The target is acylphosphatase from Synchytrium.

Target sequence: METASSSSSSSSSANASTKPLWTVSYQIHGKVQGVFFRKYTCHKGQTLGINGYVKNHDNGWVEGIAQGPKSQVEAFKKWISSEGSPKSRIDSFHWSNEGLIDKLEHQAFSIKD

Starting minibinder: SMTLAEYLREIKRHPELGTKPLEELAFMLAGAVKFPELGERFSEERIDRFFAAFERAVDRQDDEAMLRILEEIIEGLEQ

The predicted pose of the binder on its target:
Amino acid sequence: METASSSSSSSSSANASTKPLWTVSYQIHGKVQGVFFRKYTCHKGQTLGINGYVKNHDNGWVEGIAQGPKSQVEAFKKWISSEGSPKSRIDSFHWSNEGLIDKLEHQAFSIKD
Amino acid sequence: SMTLAEYLREIKRHPELGTKPLEELAFMLAGAVKFPELGERFSEERIDRFFAAFERAVDRQDDEAMLRILEEIIEGLEQ
């Protein structure tokens, strides 16, 4: 029988570093091509101060990566999954490769295509 | 107050600006402010075709295509 009475599972030393950076990969399905979705997404990412990219997929969805402070990436996730561009209709979305990162992997938020 | 057609015609008067004003126009037309005049003159399907063509023209930096699409919109608004 173990008698560990003072064990700490907190990662307080990790909290002493620079502000945490978050990454997420995304796919957005619906009426999301031909409606300036990429341009609005790029503007939103730049306004939020996050980095990454957005692109059209040949099969009809929009996809990309968003990286930056976690609160800003969460705001981006909420916007891109619920609002999008004015003429868009968002039917479904998917997040992947989501978590903490040590440094940004993109220098700006840009449109790829 | 200015009609959508008058606004678009004013934008066309700035050809010296190249593609950037036309890209901004496309952004505004697809944009945060709905233009009810479009729905009064065009079917939803035709509006969708206009914006898809505009987006392709912006992607290709095709000023002539952007101007042709803009003229079609203006002509339909003025009929």

Every structure and every effect on binding described here comes from computation, not from experiment.

Step 1. For the E55D variant, predicted affinity declines. Binder E55, on helix 4, lies against target G34 and F36, hydrogen-bonds to their backbone and forms a salt bridge with target R38. With aspartate there, the binder cannot be placed reliably. The charge is the same but the side chain is one methylene shorter, so reach probably matters. The starting design remains the incumbent, the best so far.

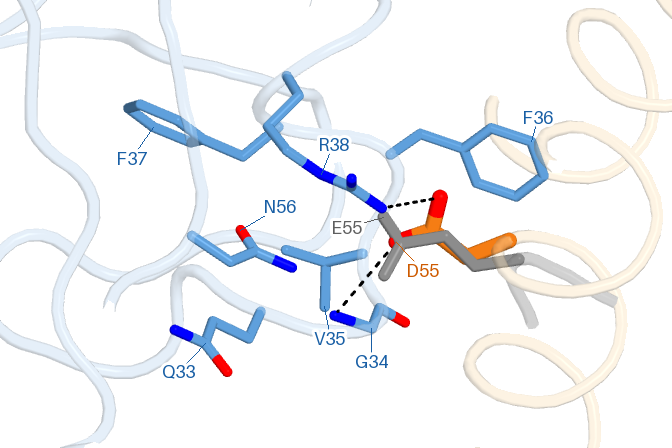
E55D near target G34, F36 and R38, with the old side chain in gray, the new one in orange and target residues in blue. In every panel, a dashed line is a polar contact in that particular model; the description keeps to bonds found in a majority of the models.

Step 2. Following L29F, modelled binding is greatly enhanced. Binder L29, on helix 2, has no consistent contact with the target, whereas F29 rests against target F36. Elsewhere, binder F27 gains contact with target H43, binder A30 meets target Y40, and binder E44 forms a salt bridge with target K31. The larger aromatic side chain may fill space beside F36 and help seat both helices. L29F is carried forward.

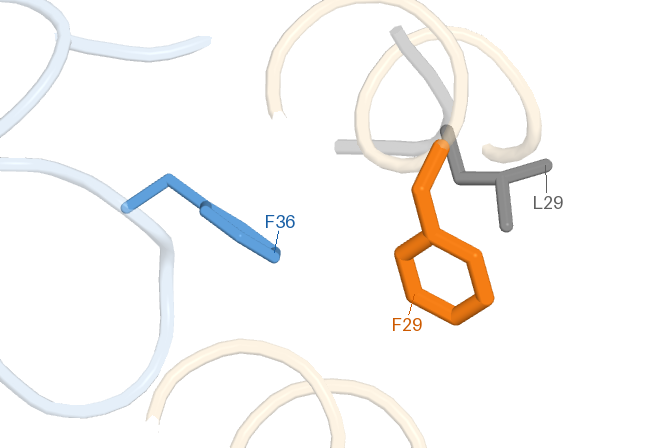
L29F shown with target F36.

Step 3. After F27R, the binder is expected to hold the target far more loosely than the incumbent does. The ring of binder F27, on helix 2, nestles against target K39, Y40 and H43; the arginine variant has no dependable docked position. The likely costs are the lost aromatic surface and a positive charge placed beside K39. F27 stays.

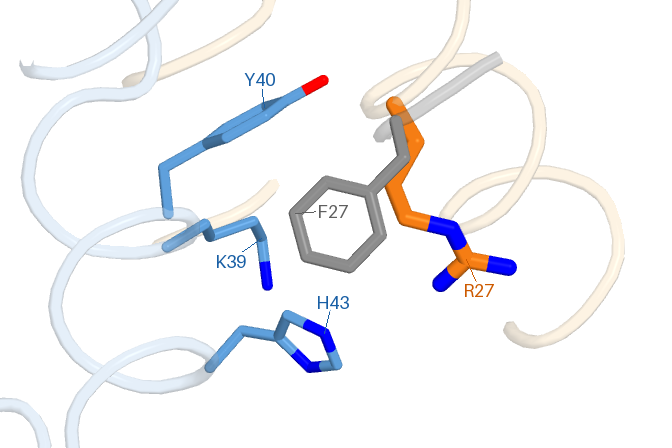
F27R beside target K39, Y40 and H43.

Step 4 is the E44W variant. Predicted verdict: a severely impaired binder. Binder E44, on helix 4, pairs with target K31, and with tryptophan in its place the arrangement of the complex becomes uncertain. A neutral indole cannot supply that salt bridge, and its bulk may also be hard to accommodate. The substitution is dropped.

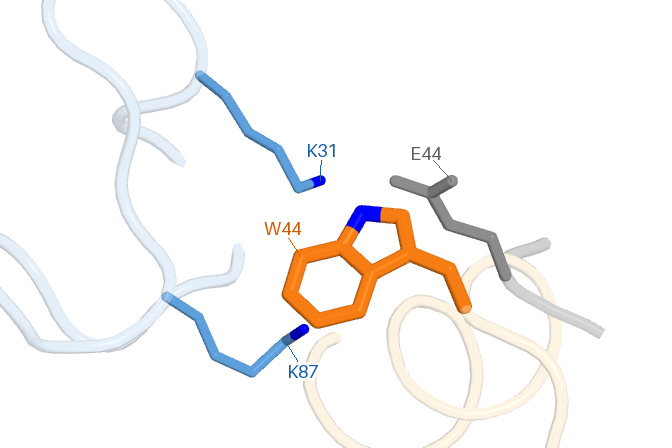
E44W with target K31 and K87.

Step 5. Computed affinity following G31T turns out higher. In the incumbent, binder G31 on helix 2 makes no lasting target contact, while T31 just grazes target Y40. So light a touch may not account for the whole gain; replacing a flexible glycine could also steady the helix. G31T joins L29F in the incumbent.

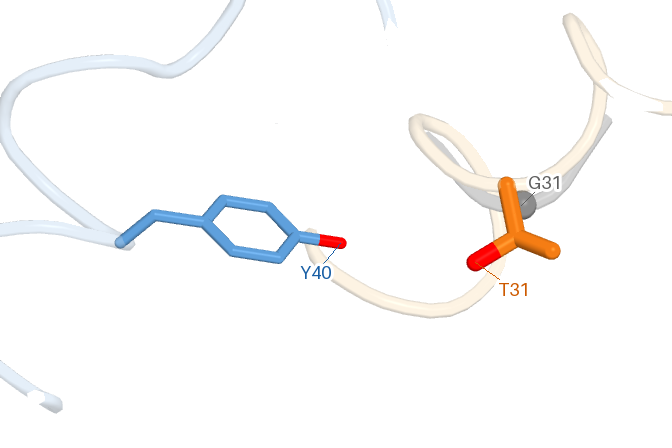
G31T shown with target Y40.

Step 6. Per the model, F42L and E64A together probably lower affinity by a wide margin. Binder position 42 is in a loop and position 64 is on helix 5, and neither engages the target consistently before or after. The contacts do not explain the loss, and it cannot be assigned to either substitution alone. Both are discarded.

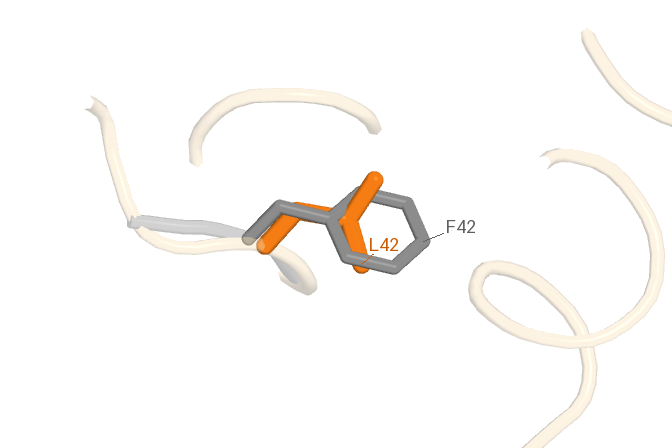
F42L, with the old binder laid onto the new pose and no target residue near enough to draw.

Step 7. For the variant carrying P15V and R41K, predicted affinity improves. These binder positions, on helices 1 and 3 respectively, lack stable target contacts in both designs, so the interface offers no explanation. An effect on the binder's own fold is possible, but the two contributions cannot be separated. Both substitutions enter the incumbent.

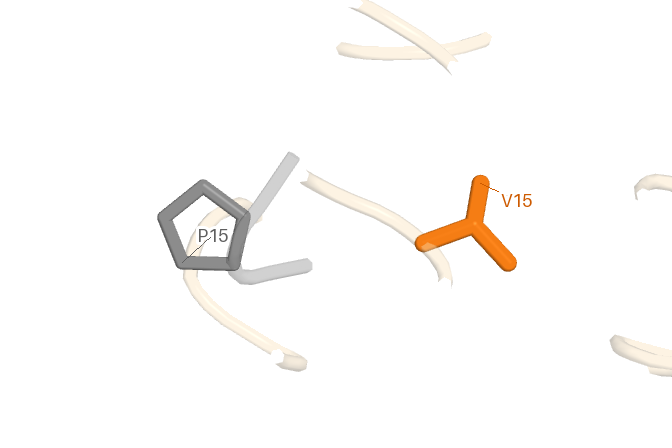
P15V, with the old binder overlaid on the new pose and no target residue within drawing range.

Step 8. Following F51T, modelled binding is sharply reduced. Binder F51, on helix 4, lies against both target F36 and K87, but threonine reaches only F36. Also lost are the backbone hydrogen bond from binder F27 to target Y40, the contact of binder V33 with target P86, and the bridge from binder E44 to target K31. Binder K34 now meets P86 instead. The small polar side chain apparently lets the interface shift. F51 is retained.

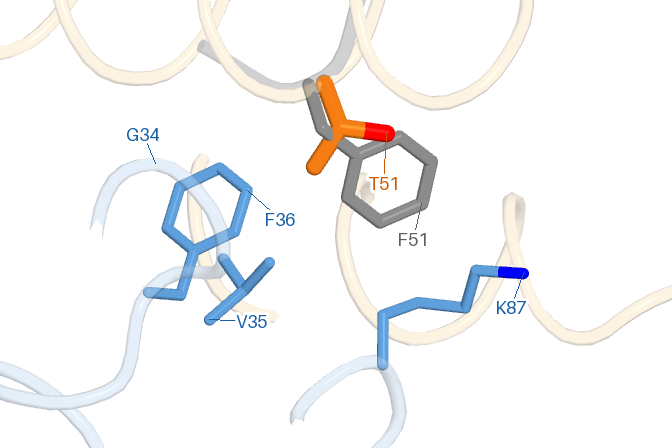
F51T among target G34, V35, F36 and K87.

Step 9. After F51R, the predicted grip on the target is much looser than the incumbent's. Where phenylalanine spans target F36 and K87, arginine yields no trustworthy placement of the binder, perhaps because it repels K87. Taken with F51T, this suggests that the site needs a broad hydrophobic face, which length alone does not provide. The incumbent stands.

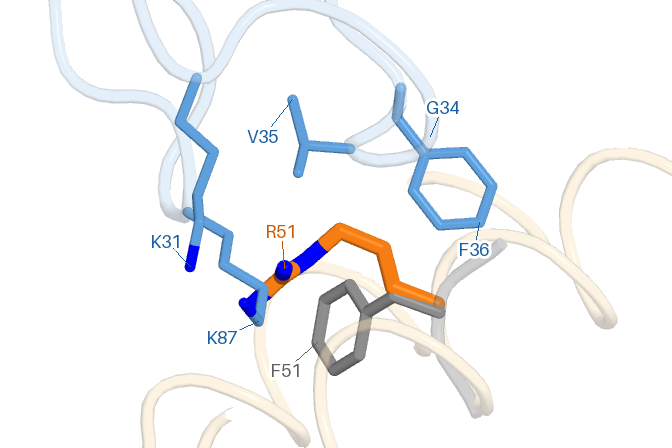
F51R laid onto the earlier design's pose, near target K31, F36 and K87.

Step 10 is the I47V variant. Predicted verdict: a roughly equivalent binder. Binder I47, on helix 4, leans on target K87, and valine does the same. Both are branched and hydrophobic, and the extra carbon of isoleucine seems to add little. With no clear gain, I47 stays.

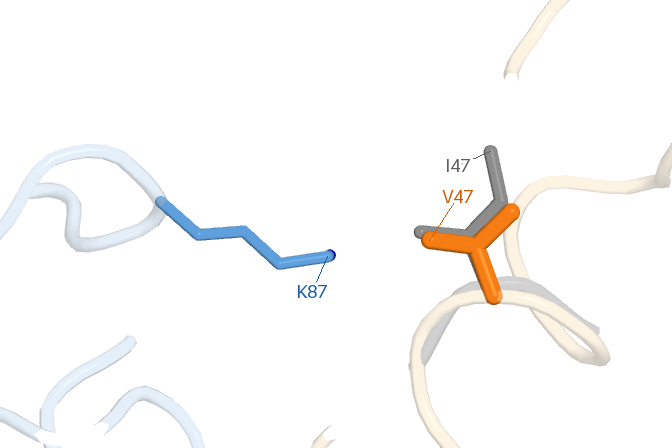
I47V next to target K87.

Step 11. Computed affinity following I47A turns out essentially unchanged. Alanine only brushes target K87, and binder F27 loses its backbone hydrogen bond to target Y40. Neither the fuller contact made by isoleucine nor that hydrogen bond appears essential in this setting. The substitution is not adopted.

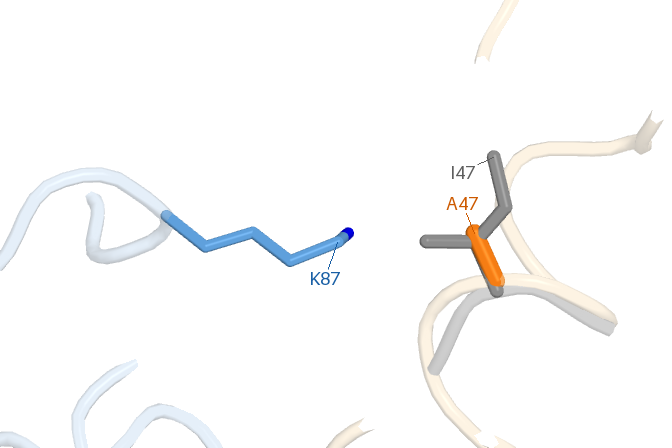
I47A next to target K87.

Step 12. Per the model, E44Y probably lowers affinity a great deal. Tyrosine gives up the salt bridge with target K31 and finds no regular partner on the target. The backbone hydrogen bond between binder A52 and target G34 also disappears. Both aromatic replacements at binder position 44 point to a need for the acid, although neither separates lost charge from added bulk. E44 is kept.

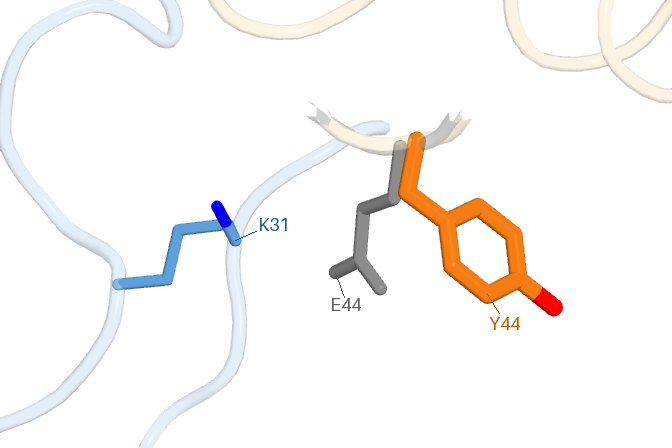
E44Y shown with target K31.

Step 13. For the F27G variant, predicted affinity declines. Glycine preserves the backbone hydrogen bond to target Y40 but has no side chain to cover target K39, Y40 and H43. Binder A52 also loses its backbone bond to target G34. As with F27R, the result suggests that the ring itself contributes, and the incumbent keeps it.

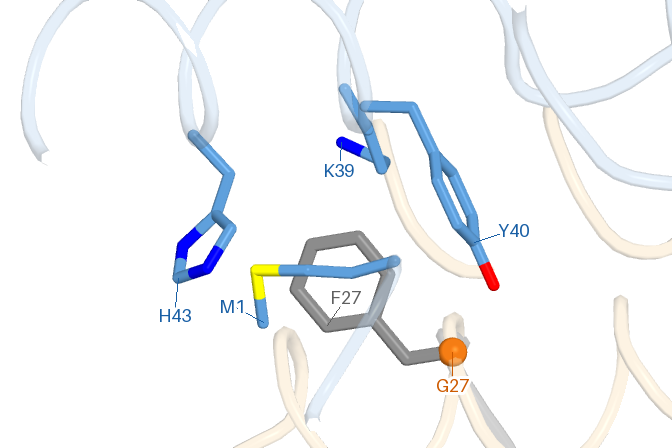
F27G with target K39, Y40 and H43.

Step 14. Following F29M, modelled binding is greatly reduced. Methionine still touches target F36, but the backbone hydrogen bonds from binder F27 to target Y40 and from binder A52 to target G34 are gone. Since leucine and methionine both fare much worse than phenylalanine here, hydrophobicity alone seems insufficient; a flat, rigid ring may set the spacing for neighbouring contacts. F29 stays.

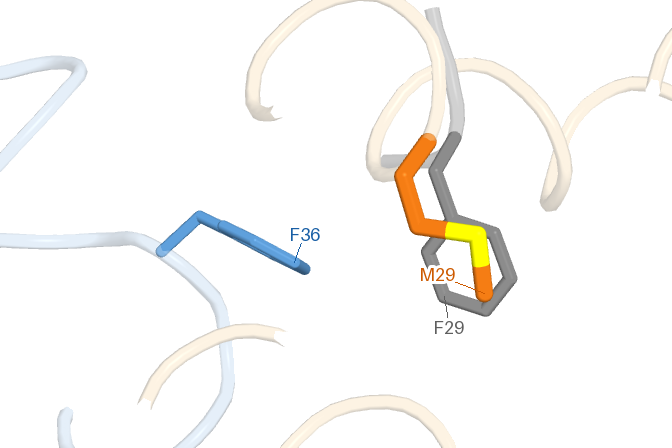
F29M beside target F36.

Step 15. After D48A, the binder is expected to hold on far more loosely than the incumbent does. Binder D48, on helix 4, forms salt bridges with both target K31 and K87. Alanine can make neither, and the variant settles into no convincing binding position. An acid between these lysines probably helps anchor the helix. D48 is retained.

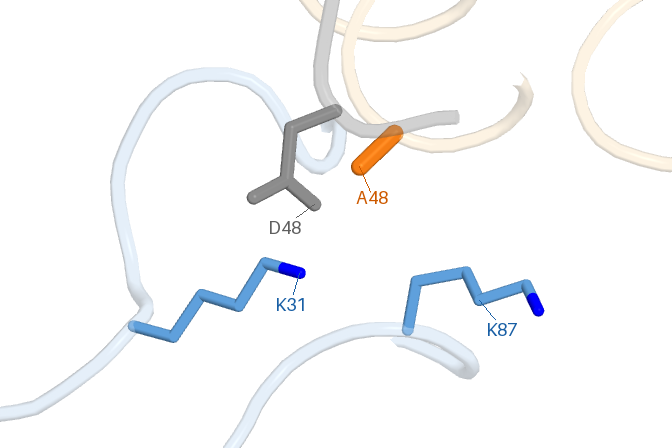
D48A with target K31 and K87.

Step 16 is the I47R variant. Predicted verdict: a binder about equal to the incumbent. Arginine makes only glancing contact with target K87, where isoleucine sits against it. Even a positive charge is tolerated, possibly because the flexible side chain can turn toward solvent. This fits the indifference seen with valine and alanine, and I47 remains.

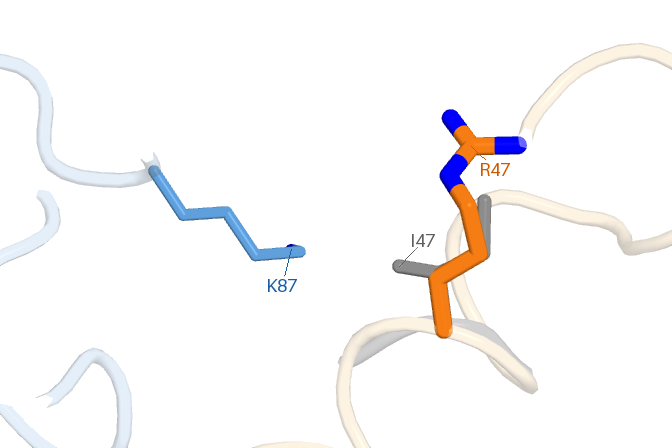
I47R next to target K87.

Step 17. Computed affinity following D48L and E55G together turns out far lower. On binder helix 4, leucine removes the acid that pairs with target K31 and K87, while glycine removes the one that engages target R38 and the backbone of G34 and F36. No reliable complex emerges. Earlier single substitutions suggest that both positions matter, but this pair does not apportion the loss. Neither is kept.

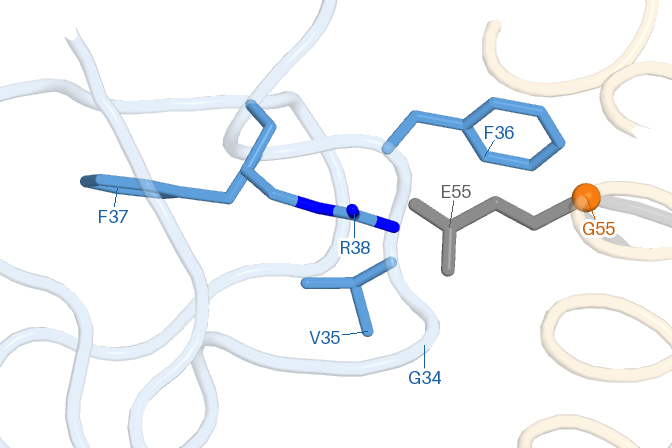
E55G laid onto the earlier design's pose, near target G34, V35, F36, F37 and R38.

The best design overall is the incumbent from step 7, carrying P15V, L29F, G31T and R41K. It is predicted to bind far better than the starting design, and its interface is modelled with confidence.

Final sequence: SMTLAEYLREIKRHVELGTKPLEELAFMFATAVKFPELGEKFSEERIDRFFAAFERAVDRQDDEAMLRILEEIIEGLEQ

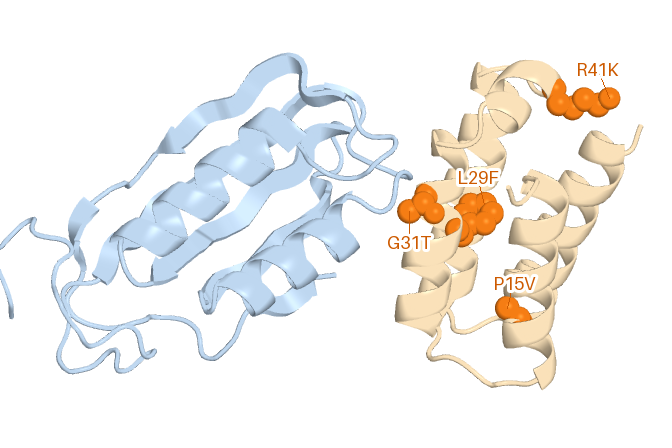
The whole final complex, with the target in pale blue, the binder in pale orange and side chains that differ from the start as orange spheres.

Against this target, the predictions favor an aromatic cluster flanked by acids. Binder F29 and F51 meet target F36, supported by binder A26, A30 and F54, while binder F27 covers target K39, Y40 and H43. Phenylalanine is preferred over every alternative tried at binder positions 27, 29 and 51. Threonine is favored over glycine at binder position 31, near target Y40.

On helix 4, the predictions favor carboxylates: binder E44 for target K31, binder D48 for target K31 and K87, and a full-length glutamate at binder position 55 for target R38 and the backbone of G34 and F36. Binder D59 also pairs with target R38 and K39, though no step tests it. Binder position 47 accepts small, branched or positively charged side chains, and positions without target contacts can still move the prediction in either direction.

The changes to avoid, by these predictions, are shortening E55, replacing the tested interface acids with neutral residues, trading the phenylalanines at 27, 29 and 51 for smaller or more flexible side chains, and placing arginine at binder position 27 or 51, beside the target's lysines.